The target is an HTH tetR-type domain-containing protein from Actinomycetes.

Target sequence: MSTDATPATDTRELIVAAAFTCFGRQGLQKATIVDIAKQAGVSRSTIYEYFSDKAAIVEACAEHASERFYREMAKAMDRGGTLEERLCAAAVFVTQARRVIASEKYFDEDAISLLLTKDAAVLLRECVEFFAPYLAAARLTGEVRKDLDVEAAGEWFARILFSLFSTPSPTLNLDDPDVTAEFVRAHVVRGFASERPRRR

Starting nanobody, numbered sequentially along the chain: EVQLVESGGGVVQPGGSLRLSCAASGFISFDGFTYWYRQAAGIERELIAAIYGSGSTAYVDSVKGRFTISRDNSENTMYLQMNSLRAEDTGLYYCATIVYGEDRSFETYWGQGTLVTVSS

Predicted structure:
Amino acid sequence: MSTDATPATDTRELIVAAAFTCFGRQGLQKATIVDIAKQAGVSRSTIYEYFSDKAAIVEACAEHASERFYREMAKAMDRGGTLEERLCAAAVFVTQARRVIASEKYFDEDAISLLLTKDAAVLLRECVEFFAPYLAAARLTGEVRKDLDVEAAGEWFARILFSLFSTPSPTLNLDDPDVTAEFVRAHVVRGFASERPRRR
Amino acid sequence: EVQLVESGGGVVQPGGSLRLSCAASGFISFDGFTYWYRQAAGIERELIAAIYGSGSTAYVDSVKGRFTISRDNSENTMYLQMNSLRAEDTGLYYCATIVYGEDRSFETYWGQGTLVTVSS
């Protein structure tokens, strides 16, 4: 990261980065404040200036991971020229991110399943909030029907993304980006579209 | 910690033009999805223009063809070029963007607004 950043911000970020390294190497349960301090090159006392306990560090890591996840998803969505293309890109990003996460040494499918059920309300709200501006802007361009309930549509799409992330398909190869994109286009977001003339 | 500062508002005759600017400071970048809102007296803010990370744009019908949203990533600045101004364009103009907050939520950040008055 930049060496000209604010010292306090740099130290907190160093601790979070060190925690990610420790969690990836040893697992969440085994990594200790001492391990994190050693990895970050700071004292335990310095850790406690920024974080009350390990749980606070874990939460900071989760916040950082979510921020990065949505930032990278937005970049993938930017390749699309229409709302439909952007939402298909988001779904593909989600299925590809699952594959990367599943290959991590300390990846635990049971822990991810628990997160998606235990913190589900927070995660769902976060996702709905992320998509809301995309849907609102698409109403300006006439890409979506004028009576679309943006909040409900966003929740619908977010719920489908969670499903694509967590649940293997019995009939489709969702690892194939084209299959995932077609599924979303044909079955997930079809009802968002503006009314079209019925002939021609 | 994050600031959006609008400028370029003023008084102009009907048919005139203005260019509004919105400068971002802190960790905000206009590389992503950003907007302009307008608020006339006694009315709720309305979304009038948006620009996507790709550079694609969207406009409400009442400004389409007259207003152009753009940005300069090298100066971290967003613009609204307003042409053929009408009396009903009078209002406070805000830039806005959405940022991932530290409390696990997306938050909309607003500038203070810049006043545009179209008067004969």
């Amino acid at each position: 990261m930049s060496t000209d950043a604010t010292p306090a911000t740099d130290t907190r970020e160093l601790i979070v980065a060190a925690a990610f390294t420790c969690f990836g190497r040893q697992g969440l349960q085994k990594a200790t404040i001492v391990d994190i301090a050693k990895q970050a090159g700071v004292s335990r006392s310095t850790i406690y200036e920024y974080f009350s306990d390990k749980a606070a560090i874990v939460e900071a890591c989760a916040e950082h991971a979510s921020e990065r996840f949505y930032r990278e998803m937005a970049k993938a969505m930017d390749r699309g020229g229409t709302l439909e293309e952007r939402l298909c890109a988001a779904a593909v990003f989600v299925t590809q991110a699952r594959r990367v996460i599943a290959s991590e040494k300390y990846f635990d499918e049971d822990a991810i399943s628990l997160l998606l059920t235990k913190d589900a309300a927070v995660l769902l709200r976060e996702c709905v909030e992320f998509f809301a501006p995309y849907l609102a802007a698409a109403r300006l361009t006439g890409e979506v029907r004028k009576d679309l309930d943006v909040e409900a549509a966003g929740e619908w799409f977010a719920r489908i993304l969670f499903s694509l992330f967590s649940t293997p398909s019995p009939t489709l190869n969702l690892d194939d980006p084209d299959v995932t994109a077609e599924f979303v286009r044909a079955h997930v977001v079809r009802g968002f579209a503006s009314e079209r003339p019925r002939r021609r | 910690e994050v600031q959006l500062v609008e400028s370029g508002g003023g008084v102009v005759q009907p048919g005139g033009s203005l260019r509004l600017s919105c400068a971002a400071s802190g960790f905000i970048s206009f590389d992503g999805f950003t907007y302009w809102y307008r608020q006339a007296a006694g009315i709720e803010r309305e979304l009038i223009a948006a620009i996507y990370g790709s550079g694609s744009t969207a406009y409400v019908d009442s400004v389409k063809g007259r207003f152009t949203i753009s940005r300069d990533n090298s100066e971290n600045t967003m613009y609204l070029q307003m042409n053929s101004l009408r009396a009903e364009d009078t209002g406070l103009y805000y830039c806005a963007t959405i940022v991932y907050g530290e409390d696990r939520s997306f938050e909309t950040y607003w500038g203070q607004g810049t006043l545009v008055t179209v008067s004969s």

All structures and binding outcomes here were computed, not measured.

The first variant had phenylalanine in place of Ser54 and arginine in place of Ala58, both in CDR2, plus aspartate in place of Glu102 in CDR3. Ser54 had rested against the target's Asp78 and Ala58 against its Leu140, while Glu102 grazed its Glu63. Relative to the starting design, predicted binding deteriorated. The nanobody adopted a different pose, with Phe54 against target Ala65 and Leu115, Arg58 against target Tyr106 and Asp108, and Asp102 paired with target Arg79. The larger CDR2 side chains may not have fitted the original site.

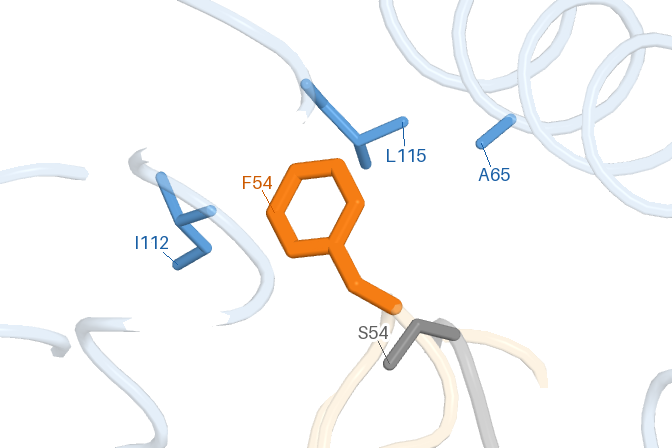
Phenylalanine in place of Ser54 near target Ala65, Ile112 and Leu115, with the old binder overlaid on the new pose (old side chain gray, new orange, target residues blue). Only one of the repeated predictions is pictured each time, with dashes for its possible hydrogen bonds; a bond that most other predictions lack is treated as absent in the text.

The next variant, again from the starting design, put lysine in place of Ser54, arginine in place of Ser105 and histidine in place of Phe106. Ser54 had touched target Asp78, and Ser105 had brushed target Glu129. Phe106, in CDR3, had nestled among the target's Tyr70, Glu126, Glu129 and Phe130, its backbone hydrogen-bonded to Glu129. Predicted affinity decreased sharply, and no reliable pose emerged. Histidine may have been too polar for that partly aromatic patch, though its effect was not isolated.

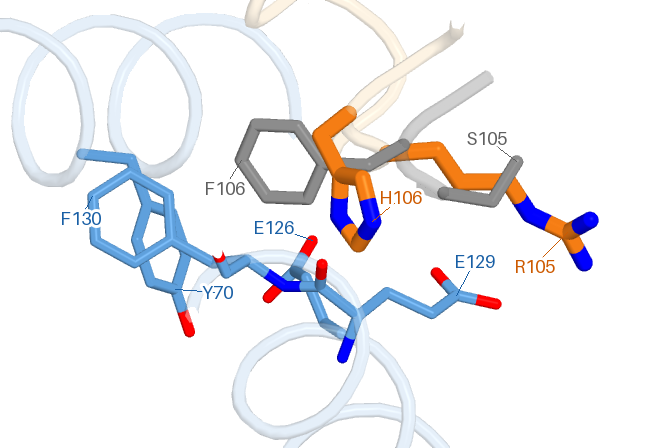
Histidine in place of Phe106 and arginine in place of Ser105, overlaid on the earlier pose beside target Tyr70, Glu126, Glu129 and Phe130.

Arginine in place of Gly53, valine in place of Ser54 and asparagine in place of Arg104 came together. Gly53 and Ser54 had sat by target Asp78, while Arg104 in CDR3 had formed salt bridges with target Glu59 and Glu126. The result was modelled as a far looser binder than the starting design and could not be placed with confidence. Losing a positive charge between acidic residues was a plausible cause.

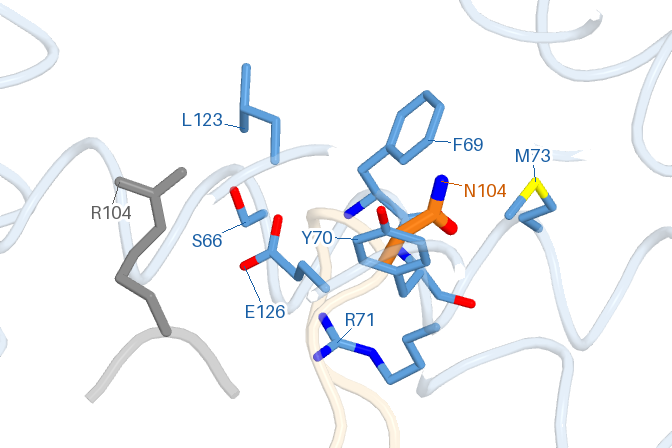
Asparagine in place of Arg104, overlaid on the earlier pose near target Ser66, Tyr70, Leu123 and Glu126.

Another variant combined methionine in place of Phe33, serine in place of Gly53 and arginine in place of Phe106. Phe33, in CDR1, had covered target Pro133, Tyr134 and Ala137, Gly53 had skimmed target Asp78, and Phe106 had lain against target Tyr70 and Phe130. The predicted outcome was a large loss of affinity. No pose was trustworthy, but removing both rings probably cost much of the nonpolar packing.

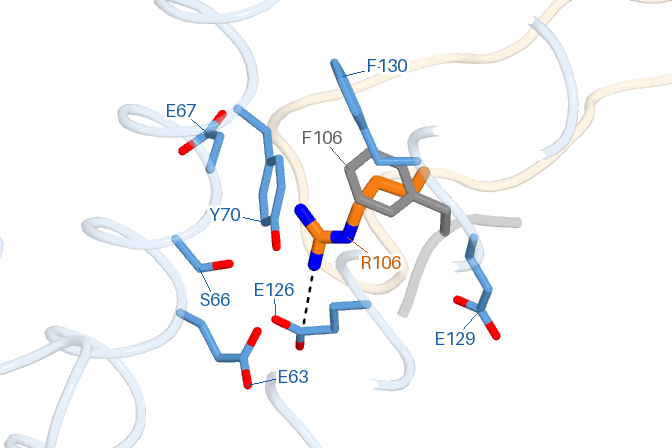
Arginine in place of Phe106, with target residues including Tyr70, Glu126, Glu129 and Phe130.

Glycine in place of Asp103 changed a CDR3 residue that had made no consistent contact with the target. Compared with the starting design, predicted binding improved. The Gly103 backbone hydrogen-bonded to target Arg125, and the Ser54 backbone gained a hydrogen bond to target Asp78. Glycine may have let the loop settle more comfortably, while also removing a negative charge near an acidic surface. This variant became the current lead.

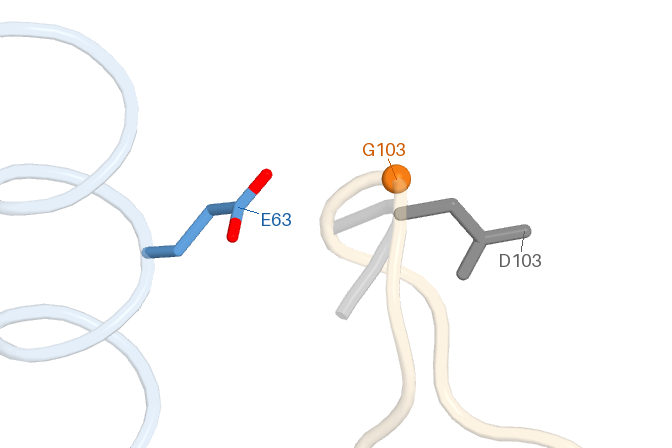
Glycine in place of Asp103, beside target Glu63.

Onto that lead went aspartate in place of Tyr52 and arginine in place of Gly53, both in CDR2. Tyr52 had leaned on target Arg86 and Ala137, and Gly53 had scarcely reached target Asp78. The variant's predicted affinity increased. Asp52 formed a salt bridge with Arg86, while Arg53 formed one with Asp78 and lay against target Ala74. Ser54 traded its backbone bond to Asp78 for a hydrogen bond to Arg86, and Phe33 lost touch with Ala137. Matching both target charges apparently outweighed the lost packing, and the two substitutions were carried forward together.

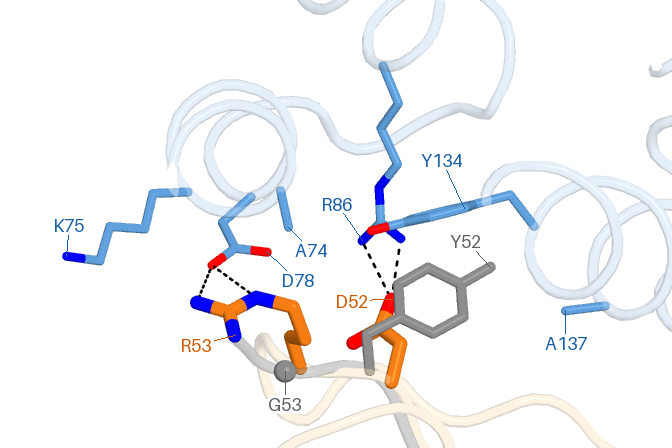
Aspartate in place of Tyr52 and arginine in place of Gly53, near target Ala74, Asp78, Arg86 and Ala137.

Next came glutamate in place of Ser56, proline in place of Gly103 and valine in place of Phe106. Ser56, in CDR2, had only brushed target Arg86, as Gly103 by now did target Glu63 and Arg125, whereas Phe106 occupied the aromatic patch. This was predicted to be a much looser binder than the current lead. The pose shifted, Glu56 hardly touched Arg86, and Pro103 made no lasting contact. Val106 kept the same neighbours but lost the backbone bond to target Glu129. A stiffer loop with a smaller anchor may have seated poorly.

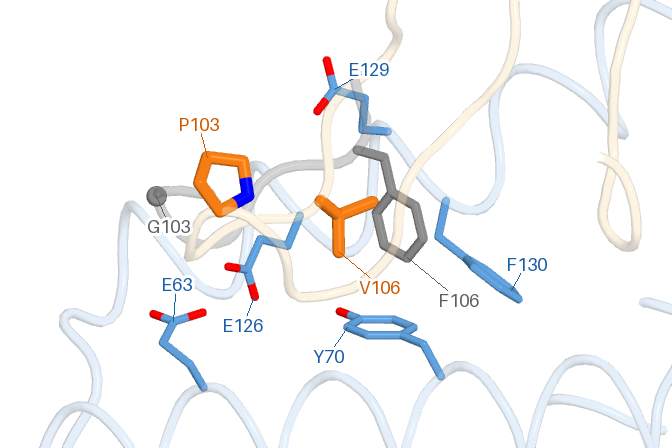
Valine in place of Phe106 and proline in place of Gly103, with target Glu63, Tyr70, Glu126, Glu129 and Phe130.

A related variant carried alanine in place of Phe33, arginine in place of Gly103 and valine in place of Phe106. Phe33 had contacted target Pro133 and Tyr134, Gly103 had grazed target Glu63 and Arg125, and Phe106 had met target Tyr70 and Phe130. The prediction was a steep loss of affinity, with no dependable pose. Shrinking both aromatic residues was a likely contributor, though giving up the glycine could also have mattered.

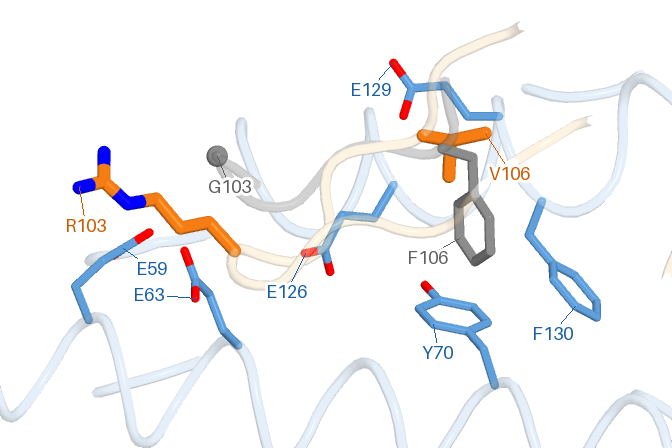
Valine in place of Phe106 and arginine in place of Gly103, overlaid on the earlier pose near target Glu59, Glu63, Tyr70 and Phe130.

Histidine in place of Arg104 was tried alone. In the current lead, this arginine formed salt bridges with the target's Glu59, Asp119 and Glu126, lay along its Glu63 and Val122, and made a backbone hydrogen bond to its Arg125. Predicted binding deteriorated severely, and the complex could not be modelled confidently. Histidine, being shorter and mostly uncharged, probably could not satisfy that acidic cluster.

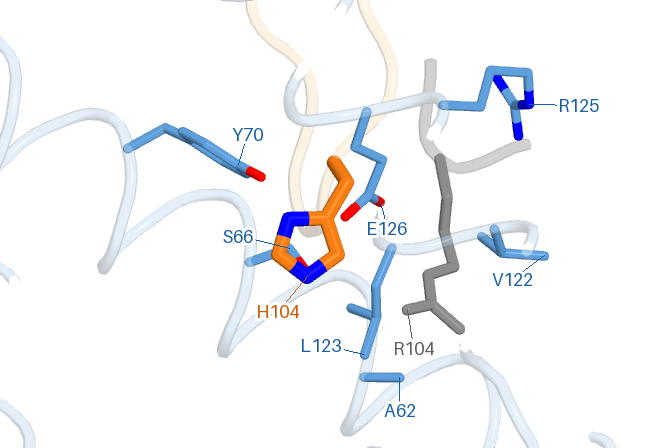
Histidine in place of Arg104, overlaid on the earlier pose near target Val122, Arg125 and Glu126.

Leucine in place of Ser54 was then paired with phenylalanine in place of Tyr100. Ser54 had hydrogen-bonded to target Arg86, while Tyr100 in CDR3 had touched target Glu67 and hydrogen-bonded to target Glu126. Computed affinity decreased greatly, leaving no convincing pose. Each substitution removed a hydroxyl beside a charged partner, which suggested that at least one of those polar contacts mattered.

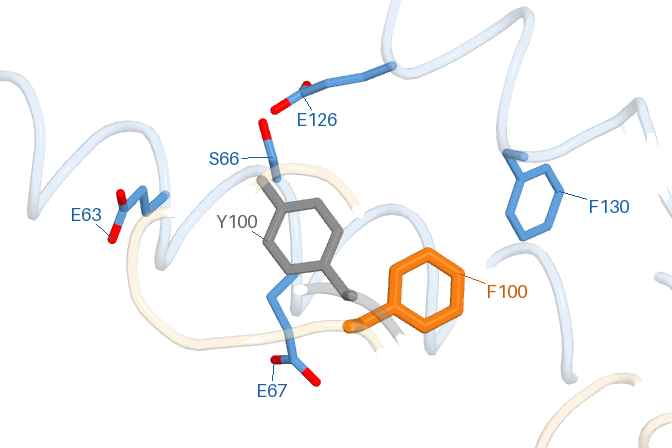
Phenylalanine in place of Tyr100, overlaid on the earlier pose near target Glu63, Ser66, Glu67 and Glu126.

Lysine in place of Arg104 again changed the residue that bridged target Glu59, Asp119 and Glu126. The resulting nanobody was predicted to bind far more loosely than the current lead, and its placement was uncertain. Positive charge alone seemed insufficient. Arginine's broad, flat guanidinium group can engage several carboxylates at once, in a geometry that neither lysine nor histidine reproduces.

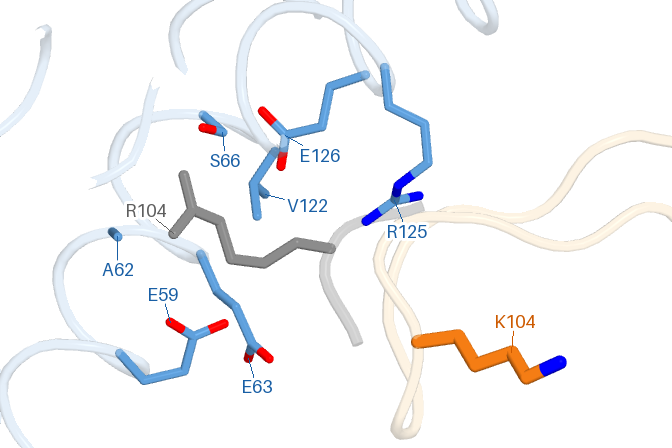
Lysine in place of Arg104, overlaid on the earlier pose near target Glu59, Glu63, Val122 and Glu126.

Aspartate in place of Phe33 exchanged the ring that had rested on target Pro133 and Tyr134. The computed result was a large loss of affinity, without a reliable pose. Proline and tyrosine rings offer a largely nonpolar surface, where a short carboxylate would presumably pack poorly and be costly to strip of water.

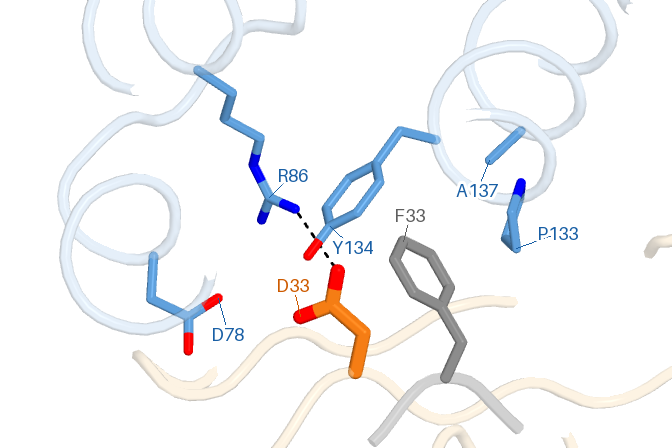
Aspartate in place of Phe33, with target Asp78, Arg86, Pro133, Tyr134 and Ala137.

The following variant had phenylalanine in place of Tyr35, tryptophan in place of Ser54 and tryptophan in place of Phe106. Tyr35, in CDR1, had lightly touched target Pro133, Ser54 had contacted target Asp78 and Arg86, and Phe106 had sat in the aromatic patch. Against the current lead, modelled binding deteriorated sharply. No clear pose emerged. Either tryptophan might have been too bulky, but the effects could not be separated.

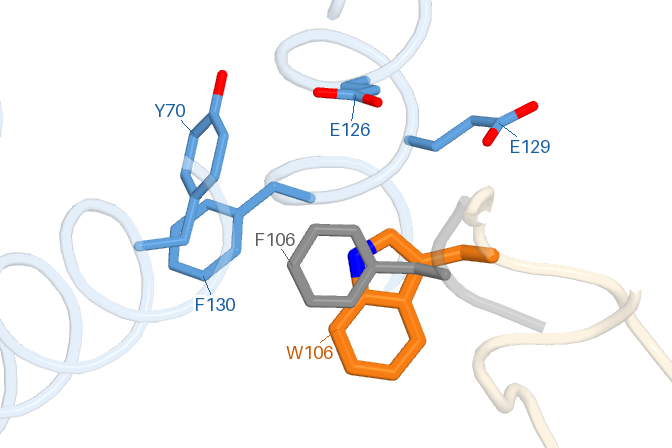
Tryptophan in place of Phe106, among target Tyr70, Glu126, Glu129 and Phe130.

Lysine in place of Arg53 altered the CDR2 residue that had paired with target Asp78 and rested on target Ala74. Predicted affinity fell steeply, and the nanobody could not be positioned with any certainty. As at position 104, the charge was preserved, so arginine's reach and hydrogen-bonding geometry were probably what suited the site.

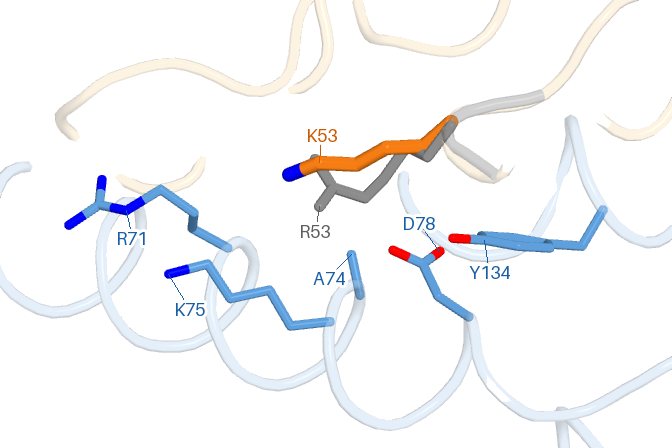
Lysine in place of Arg53, overlaid on the earlier pose near target Ala74, Lys75 and Asp78.

Tyrosine in place of Asp52 was combined with glutamate in place of Ser56 and valine in place of Phe106. Asp52 had formed a salt bridge with target Arg86, which Ser56 just grazed, and Phe106 had contacted target Tyr70, Glu126, Glu129 and Phe130. The variant was modelled as a much looser binder than the current lead. In a shifted pose, Tyr52 lay against target Arg86 and Tyr134, and Glu56 took over the salt bridge. Val106 reached only Tyr70 and Glu126, so the relocated bridge apparently could not offset the other changes.

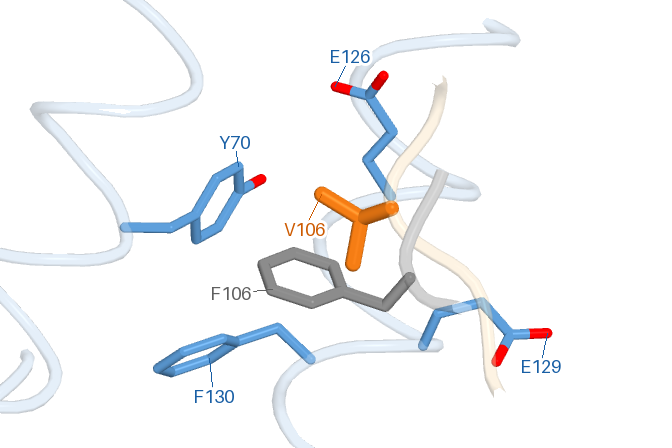
Valine in place of Phe106, beside target Tyr70, Glu126, Glu129 and Phe130.

Lysine in place of Ser56 came with valine in place of Ile98 and arginine in place of Glu102. Ser56 had brushed target Arg86, Ile98 in CDR3 had rested on target Pro133, and Glu102 had lacked a steady partner. The predicted outcome was a gain of affinity over the current lead, and all three substitutions were kept. The contacts did not explain it: Val98 scarcely reached Pro133, while Lys56 and Arg102 sat near like charges, the target's Arg86 and Arg12 respectively. A more positive binder may simply have suited this largely acidic site.

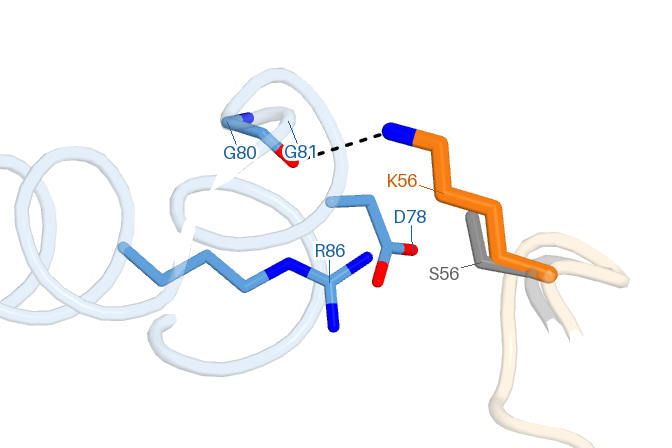
Lysine in place of Ser56, near target Asp78, Gly80, Gly81 and Arg86.

That variant was the best design overall: EVQLVESGGGVVQPGGSLRLSCAASGFISFDGFTYWYRQAAGIERELIAAIDRSGKTAYVDSVKGRFTISRDNSENTMYLQMNSLRAEDTGLYYCATVVYGRGRSFETYWGQGTLVTVSS

It carried Asp52, Arg53, Lys56, Val98, Arg102 and Gly103. Its predicted binding was far better than the starting nanobody's, although confidence in the modelled interface was only moderate.

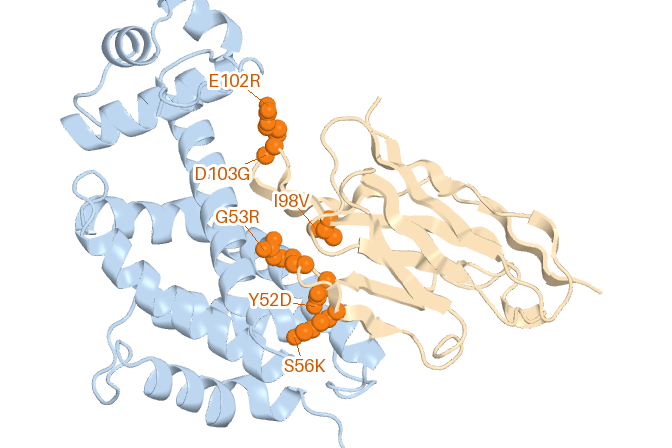
The whole final complex, with the target pale blue, the binder pale orange and side chains that differ from the start as orange spheres.

For this target, the predictions favored a CDR3 with arginine at 104, reaching the target's Glu59, Asp119 and Glu126, and phenylalanine at 106, against its Tyr70 and Phe130. Every variant that replaced Phe106 fared far worse, though each carried other substitutions too. Glycine was preferred over aspartate at 103, and Tyr100 supplied a hydrogen bond to target Glu126. In CDR2, the favored arrangement was Asp52 facing target Arg86 and Arg53 facing target Asp78, with a small, polar Ser54 alongside. Nonpolar contact came from Phe33 on target Pro133 and Tyr134, and from Leu47, Ala58 and Val60 around target Leu140. Lys56, Val98 and Arg102 were supported only as a set.

The predictions argued most directly against lysine at binder position 53 or 104, histidine at 104 and aspartate at 33. Less directly, they discouraged larger side chains at 54, losing the Tyr100 hydroxyl and replacing Phe106.